Design review of a minibinder against a Corallincola pyrophosphokinase

The target is 2-amino-4-hydroxy-6-hydroxymethyldihydropteridine pyrophosphokinase from Corallincola.

Target sequence: MSSYYLCSIGSNIDPELHVEQVITELVTRFGRVTLSPFIYTDPVGIASQRRFLNALFWFNTAQPEGAVKAQFNALEKSHGRDRSDSERSVKDRTLDLDIIAVSATPQFEAPSESYLQPIVQSLFADQALPVGVEFAELNVAGLKLGNRATAVDLDPTTRHISISD

Starting sequence of the 64-residue binder: ELTIELDEDGNFTFSMDGEVTLEQQYNGSILYYIEAEESEDASEELREKAYEAYIKVKEEYFNQ

Predicted structure:
Amino acid sequence: MSSYYLCSIGSNIDPELHVEQVITELVTRFGRVTLSPFIYTDPVGIASQRRFLNALFWFNTAQPEGAVKAQFNALEKSHGRDRSDSERSVKDRTLDLDIIAVSATPQFEAPSESYLQPIVQSLFADQALPVGVEFAELNVAGLKLGNRATAVDLDPTTRHISISD
Amino acid sequence: ELTIELDEDGNFTFSMDGEVTLEQQYNGSILYYIEAEESEDASEELREKAYEAYIKVKEEYFNQ
Repeated sequence: MSSYYLCSIGSNIDPELHVEQVITELVTRFGRVTLSPFIYTDPVGIASQRRFLNALFWFNTAQPEGAVKAQFNALEKSHGRDRSDSERSVKDRTLDLDIIAVSATPQFEAPSESYLQPIVQSLFADQALPVGVEFAELNVAGLKLGNRATAVDLDPTTRHISISD
Repeated sequence: ELTIELDEDGNFTFSMDGEVTLEQQYNGSILYYIEAEESEDASEELREKAYEAYIKVKEEYFNQ
């Protein structure tokens, strides 16, 4: 029996690097992953000091929630121990992975936070990002993504990552 | 089939029919590391060695 997992990605330390790497790692571990656009958000109350790069993603797996959470924890640990510049002394998030909802179908109770609504609408309602929403241009294994909802898959034979139609 | 072993020095040894590409090494090391972290039976020494070995392969892959 498998379940659908709606999850979030966040990072405010070298976010493009960590996000590009973790997309590869997620697809390698879970296979097909459907990603929202990746957008920048400002911290509330403190202008631009630690902008987050945020996205949502979902996938299907037979693994129970506890195992998915443990794998997310392992990935987060590996992103906190990467070779990094001098900023690693700052207590911030190189990578946050969270489970938001688990469902028997690829339909979810979506997050209600207003700053996430552009990517919720893009992911689930096929809407373009609103004018003025800043998105990331990411390169994942030679694949360009970040500006639109994108499904990414792993070929089980070749182990190559590709954008799925 | 890719076989992955962790040696006493904290390095992975990869083997399969044919050559093992760096991409295959990296992908395999992800799975090994995650399995070590998930295992209730894995020692802390094993988890630490798997983590360090995985980080070495990851750095090599992304620095090529």

Every structure and every effect on binding described here comes from computation, not experiment.

The first candidate, Tyr26 to Gln in the binder's first helix, is predicted to bind less potently than the start. A polar amide replaces an aromatic ring, but neither version settles into a reliable position on the target, so no contacts explain the decline. The starting design remains the current lead.

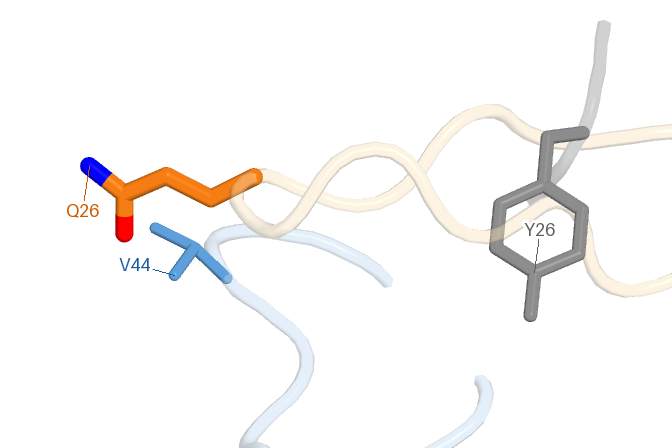
Tyr26 to Gln, with the old binder laid onto the new pose, showing the old side chain in gray, the new in orange and target Val44 in blue. Only one of the repeated predictions is pictured each time, with dashes for its possible hydrogen bonds; the description keeps to bonds found in a majority of the models.

Carrying Ile34 to Leu, also in the first helix, the binder is expected to bind far better. It now takes a defined position, with Leu34 against target Arg29, Gln71 and Leu75. Leucine branches farther from the backbone than isoleucine, which may suit both the helix and this patch. This candidate becomes the current lead.

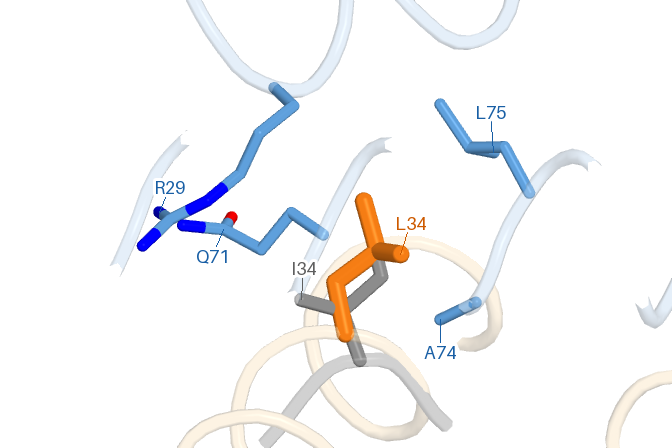
Ile34 to Leu, with target Arg29, Gln71, Ala74 and Leu75.

The model suggests that Lys58 to Leu, in the second helix, leaves affinity much lower. The lysine forms a salt bridge with target Glu25 and hydrogen bonds to target Gln21 and His79. A leucine side chain can do neither, probably why the binder can no longer be placed reliably. Lys58 stays.

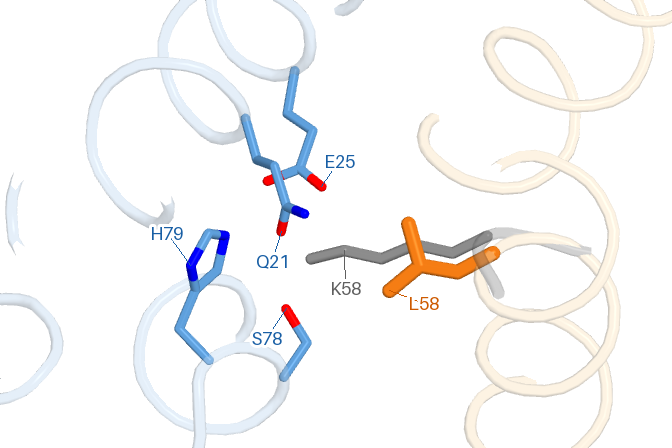
Lys58 to Leu, overlaid on the earlier pose with target Gln21, Glu25, Ser78 and His79.

Applied to the current lead, Ile30 to Arg strongly disfavors predicted binding. Ile30, on the first helix, rests against target Glu25 and Thr28, while the arginine version has no dependable binding mode. Despite the nearby acid, a long charged side chain seems ill suited to this packing site, and the mutation is dropped.

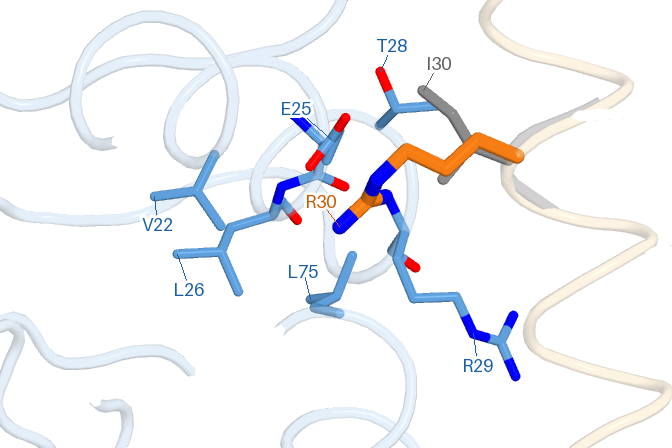
Ile30 to Arg, overlaid on the earlier pose near target Glu25, Thr28, Arg29 and Leu75.

For Leu31 to Phe in the first helix, the computed verdict is a loss. Leucine touches target Thr28 and Arg29, whereas the ring keeps only Arg29. Binder Glu35 and Glu38 gain salt bridges to that arginine, apparently too little to offset a poorer fit. Leu31 is retained.

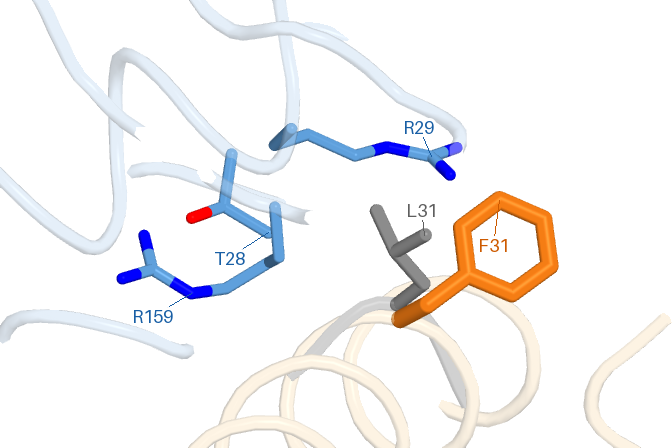
Leu31 to Phe, with target Thr28, Arg29 and Arg159.

Glu37 to Lys, farther along the same helix, renders the binder far less potent in the model. Glu37 lies against target Ala74, and with lysine the binder's placement becomes uncertain. Repulsion from nearby target Lys77 is a plausible cause. The current lead keeps its glutamate.

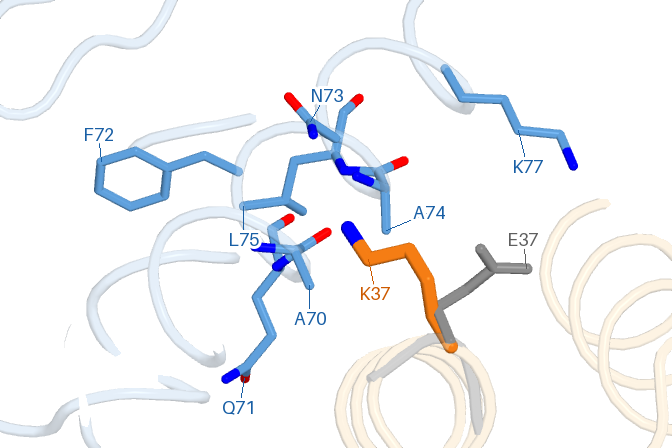
Glu37 to Lys, overlaid on the earlier pose near target Ala70, Gln71, Ala74 and Lys77.

With Tyr51 to Glu in the second helix, the binder is predicted to bind far better than the current lead. Tyrosine leans on target Lys77 and Ser78; glutamate keeps the Lys77 contact and adds a salt bridge to it. Elsewhere, binder Glu35 and Glu38 pair with target Arg29, while binder Tyr26 and Tyr54 lose contacts with target Glu25 and Ser78, respectively. The gain could come from adding the acid or from removing the ring. The mutation is carried forward.

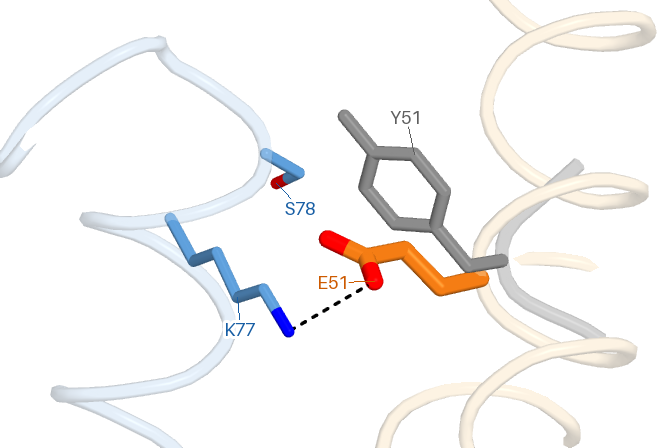
Tyr51 to Glu, with target Lys77 and Ser78.

The model suggests that Asn27 to Gln and Ile30 to Leu, made together in the first helix, raise affinity. The longer Gln27 still touches target Thr28 and now hydrogen bonds to the backbone and side chain of target Arg159. Leu30 keeps the isoleucine's partners, target Glu25 and Thr28. Binder Glu37 gains a salt bridge to target Lys77, and binder Tyr54 and Ile55 settle against target Ser78. The bridges to target Arg29 disappear, as does binder Leu31's contact with target Thr28. Neither mutation can be credited alone, and both join the current lead.

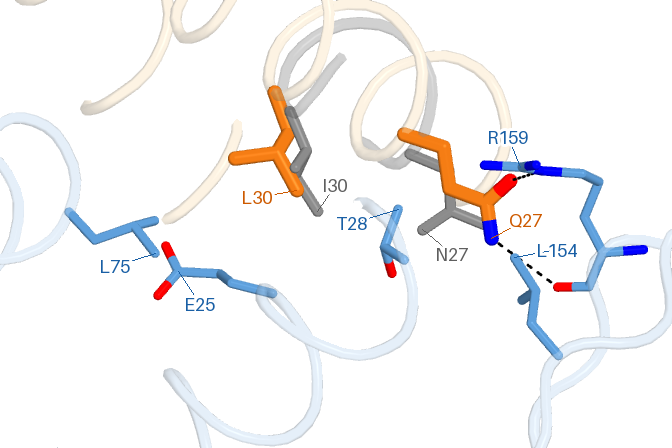
Asn27 to Gln and Ile30 to Leu, with target Glu25, Thr28, Leu75, Leu154 and Arg159.

Applied to this lead, Phe62 to His in the second helix sharply disfavors modelled binding. Phenylalanine lies against target Gln21 and Thr24, but the smaller, more polar histidine finds no lasting partner. The binder shifts and loses contacts with target Thr24, Lys77 and Ser78, suggesting that the nonpolar ring steadies the wider interface. Phe62 stays.

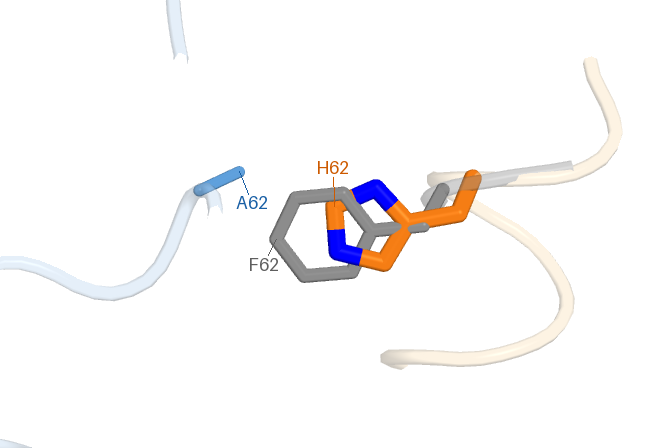
Phe62 to His, with the old binder laid onto the new pose and target Ala62 drawn.

For Leu34 to Ala, the predicted verdict is a large loss. A methyl group presumably cannot fill the space leucine occupies among target Arg29, Gln71 and Leu75, and no trustworthy arrangement of the complex remains. The mutation is discarded.

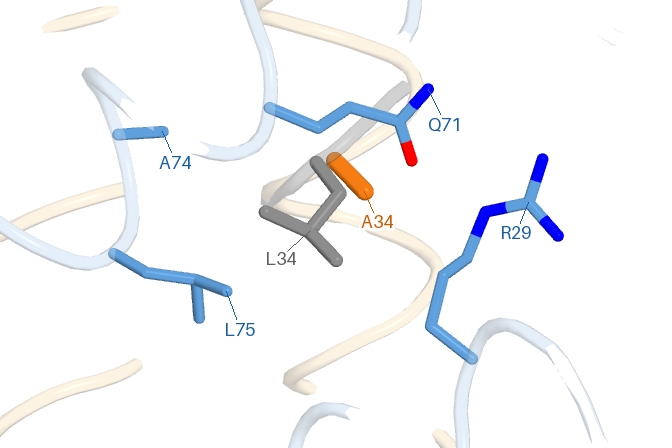
Leu34 to Ala, overlaid on the earlier pose with target Arg29, Gln71, Ala74 and Leu75.

Leu34 to Met is expected to render the binder less potent. Methionine reaches the same target residues as leucine, and binder Glu38 and Lys58 even gain hydrogen bonds to target Gln71 and His79, respectively. The contacts do not explain the decline, though a more flexible chain may cost more to hold in place. Leu34 remains.

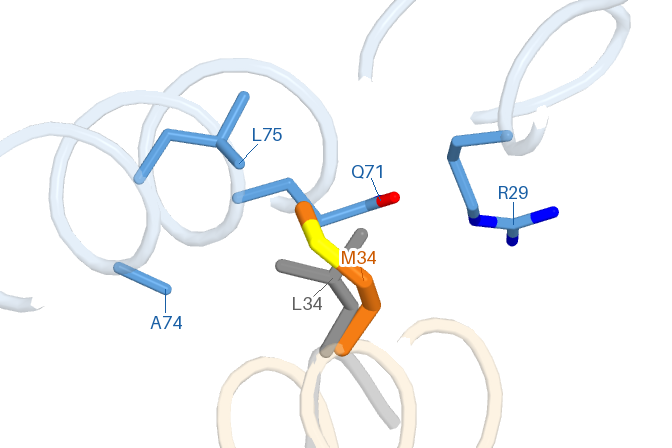
Leu34 to Met, with target Arg29, Gln71, Ala74 and Leu75.

Carrying Tyr33 to Phe in the first helix, the binder is predicted to bind much like the current lead. The ring still meets target Ala74 and Ser78 but loses its hydrogen bond to the Ala74 backbone, so the hydroxyl appears dispensable. Among other adjustments, binder Glu37 loses its bridge to target Lys77 and binder Lys58 gains a hydrogen bond to target His79. Tyr33 is kept.

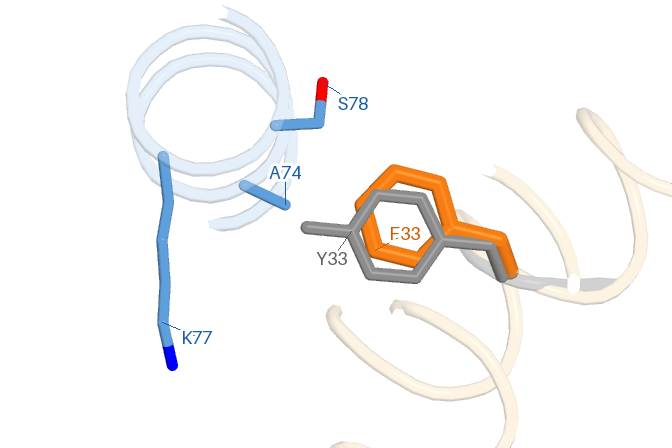
Tyr33 to Phe, with target Ala74, Lys77 and Ser78.

The model suggests that combining Leu31 to Phe with Leu34 to Val leaves affinity far lower. The binder moves: Phe31 lands on target Leu154, Pro156 and Arg159, Val34 meets target Thr28 and Arg29 without reaching Gln71 or Leu75, and binder Gln27 loses its hydrogen bonds. Phe31 alone is unfavorable in an earlier lead, and the short valine may compound that, but their shares are unresolved. Neither is adopted.

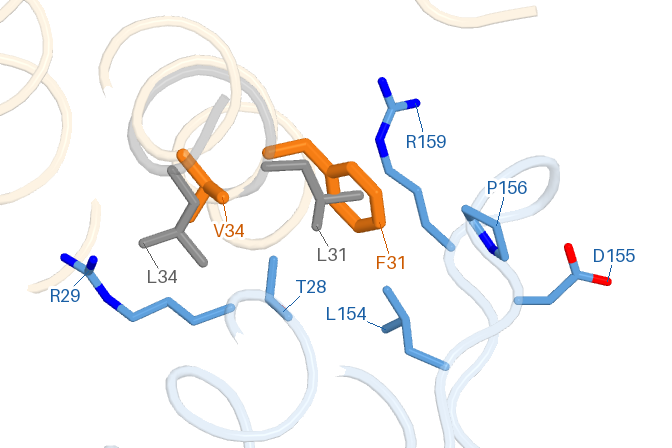
Leu31 to Phe and Leu34 to Val, with the old binder laid onto the new pose near target Thr28, Arg29, Leu154, Pro156 and Arg159.

Applied to the current lead, Glu51 to Gln is roughly neutral for predicted binding. Here the glutamate forms salt bridges with target Lys77 and Arg81, whereas glutamine only grazes Lys77. Those bridges seem to matter little, although a new hydrogen bond from binder Lys58 to target His79 may compensate. Glu51 stays.

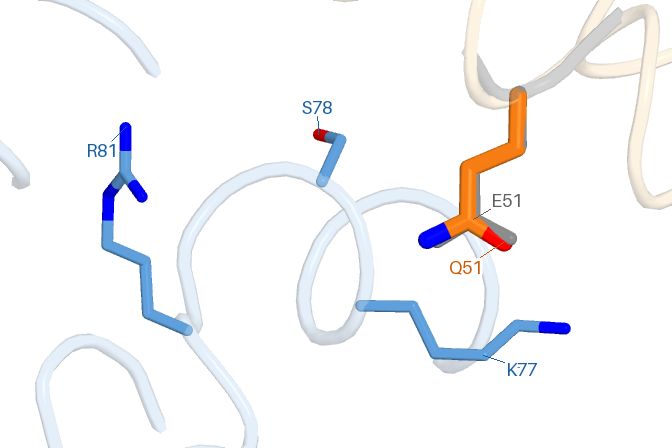
Glu51 to Gln, with target Lys77, Ser78 and Arg81.

For Tyr26 to Gln, now made in the current lead, the computed verdict is a large loss. Tyrosine sits against target Thr24, while glutamine merely brushes target Thr24, Glu25 and Thr28. Binder Leu34 also loses target Leu75, and binder Glu37 its bridge to target Lys77, so the ring may help seat the whole first helix. Tyr26 is retained.

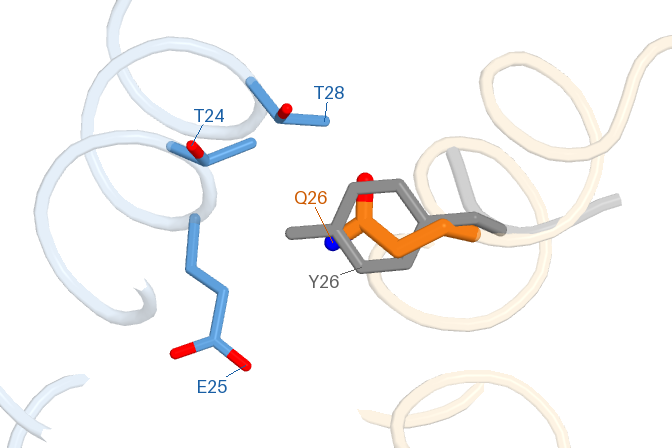
Tyr26 to Gln, with target Thr24, Glu25 and Thr28.

Glu38 to Met, in the first helix, leaves predicted potency about the same. Both side chains lie against target Ala67 and Gln71, and methionine also reaches target Gln63. The charge appears unnecessary here, and the extra nonpolar contact brings no evident benefit. The lead is unchanged.

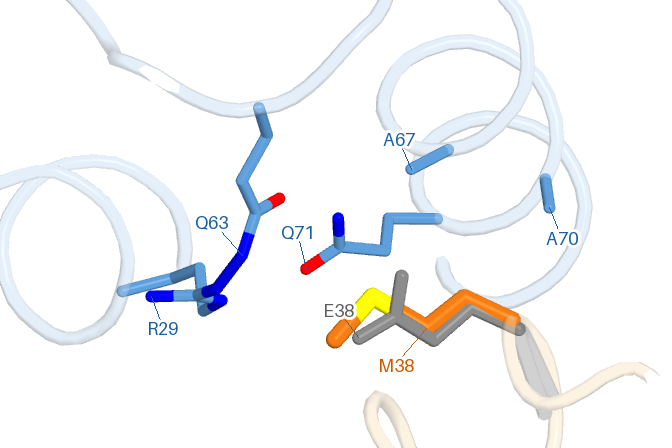
Glu38 to Met, with target Arg29, Gln63, Ala67, Ala70 and Gln71.

Carrying Glu51 to Arg, the binder is expected to bind about as well as the current lead. Arginine gives up the salt bridges and brings a like charge close to target Lys77, yet still lies against it, while binder Lys58 gains packing with target Ser78. Since acidic, neutral and basic residues fare alike here, the earlier gain probably owes more to removing tyrosine than to pairing charges. Glu51 is kept.

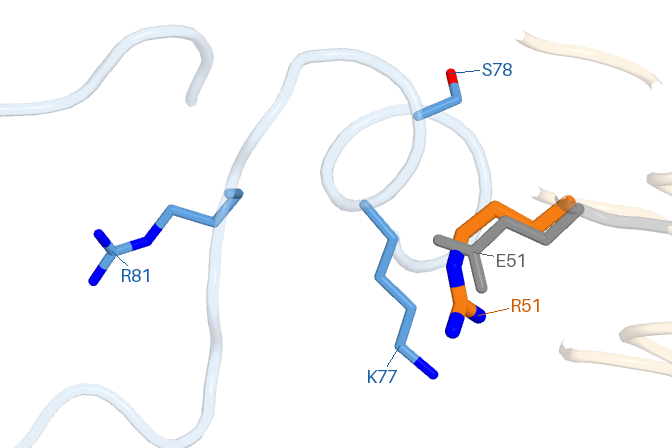
Glu51 to Arg, with target Lys77, Ser78 and Arg81.

The best design overall carries Asn27 to Gln, Ile30 to Leu, Ile34 to Leu and Tyr51 to Glu. It is predicted to bind far better than the start, through a confidently modelled interface.

Final sequence: ELTIELDEDGNFTFSMDGEVTLEQQYQGSLLYYLEAEESEDASEELREKAEEAYIKVKEEYFNQ

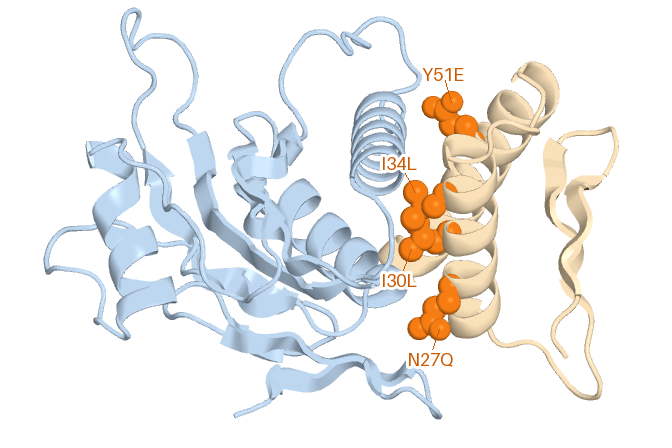
The final complex, with the target in pale blue, the binder in pale orange and side chains that differ from the start as orange spheres.

The predictions favor a binder whose first helix presents well-fitted nonpolar side chains to the target's helices. The clearest preference is leucine at binder position 34, against target Arg29, Gln71 and Leu75; methionine does worse there, and isoleucine and alanine far worse. Nearby, the binder does best with an aliphatic residue at 30, leucine at 31 and tyrosine at 26. Gln27, which reaches target Arg159, is supported only in combination with Leu30. Binder Glu37 suits the neighborhood of target Lys77, and on the second helix the predictions favor Lys58 facing target Glu25 and Phe62 against target Gln21 and Thr24.

There is more freedom at binder position 33, which accepts tyrosine or phenylalanine, at 38, which accepts glutamate or methionine, and at 51, where flexible polar side chains serve regardless of charge. The predictions argue against tyrosine at 51, arginine at 30, phenylalanine at 31, lysine at 37, leucine at 58 and more polar replacements for the rings at 26 and 62. They also caution against trading close packing for extra salt bridges to target Arg29.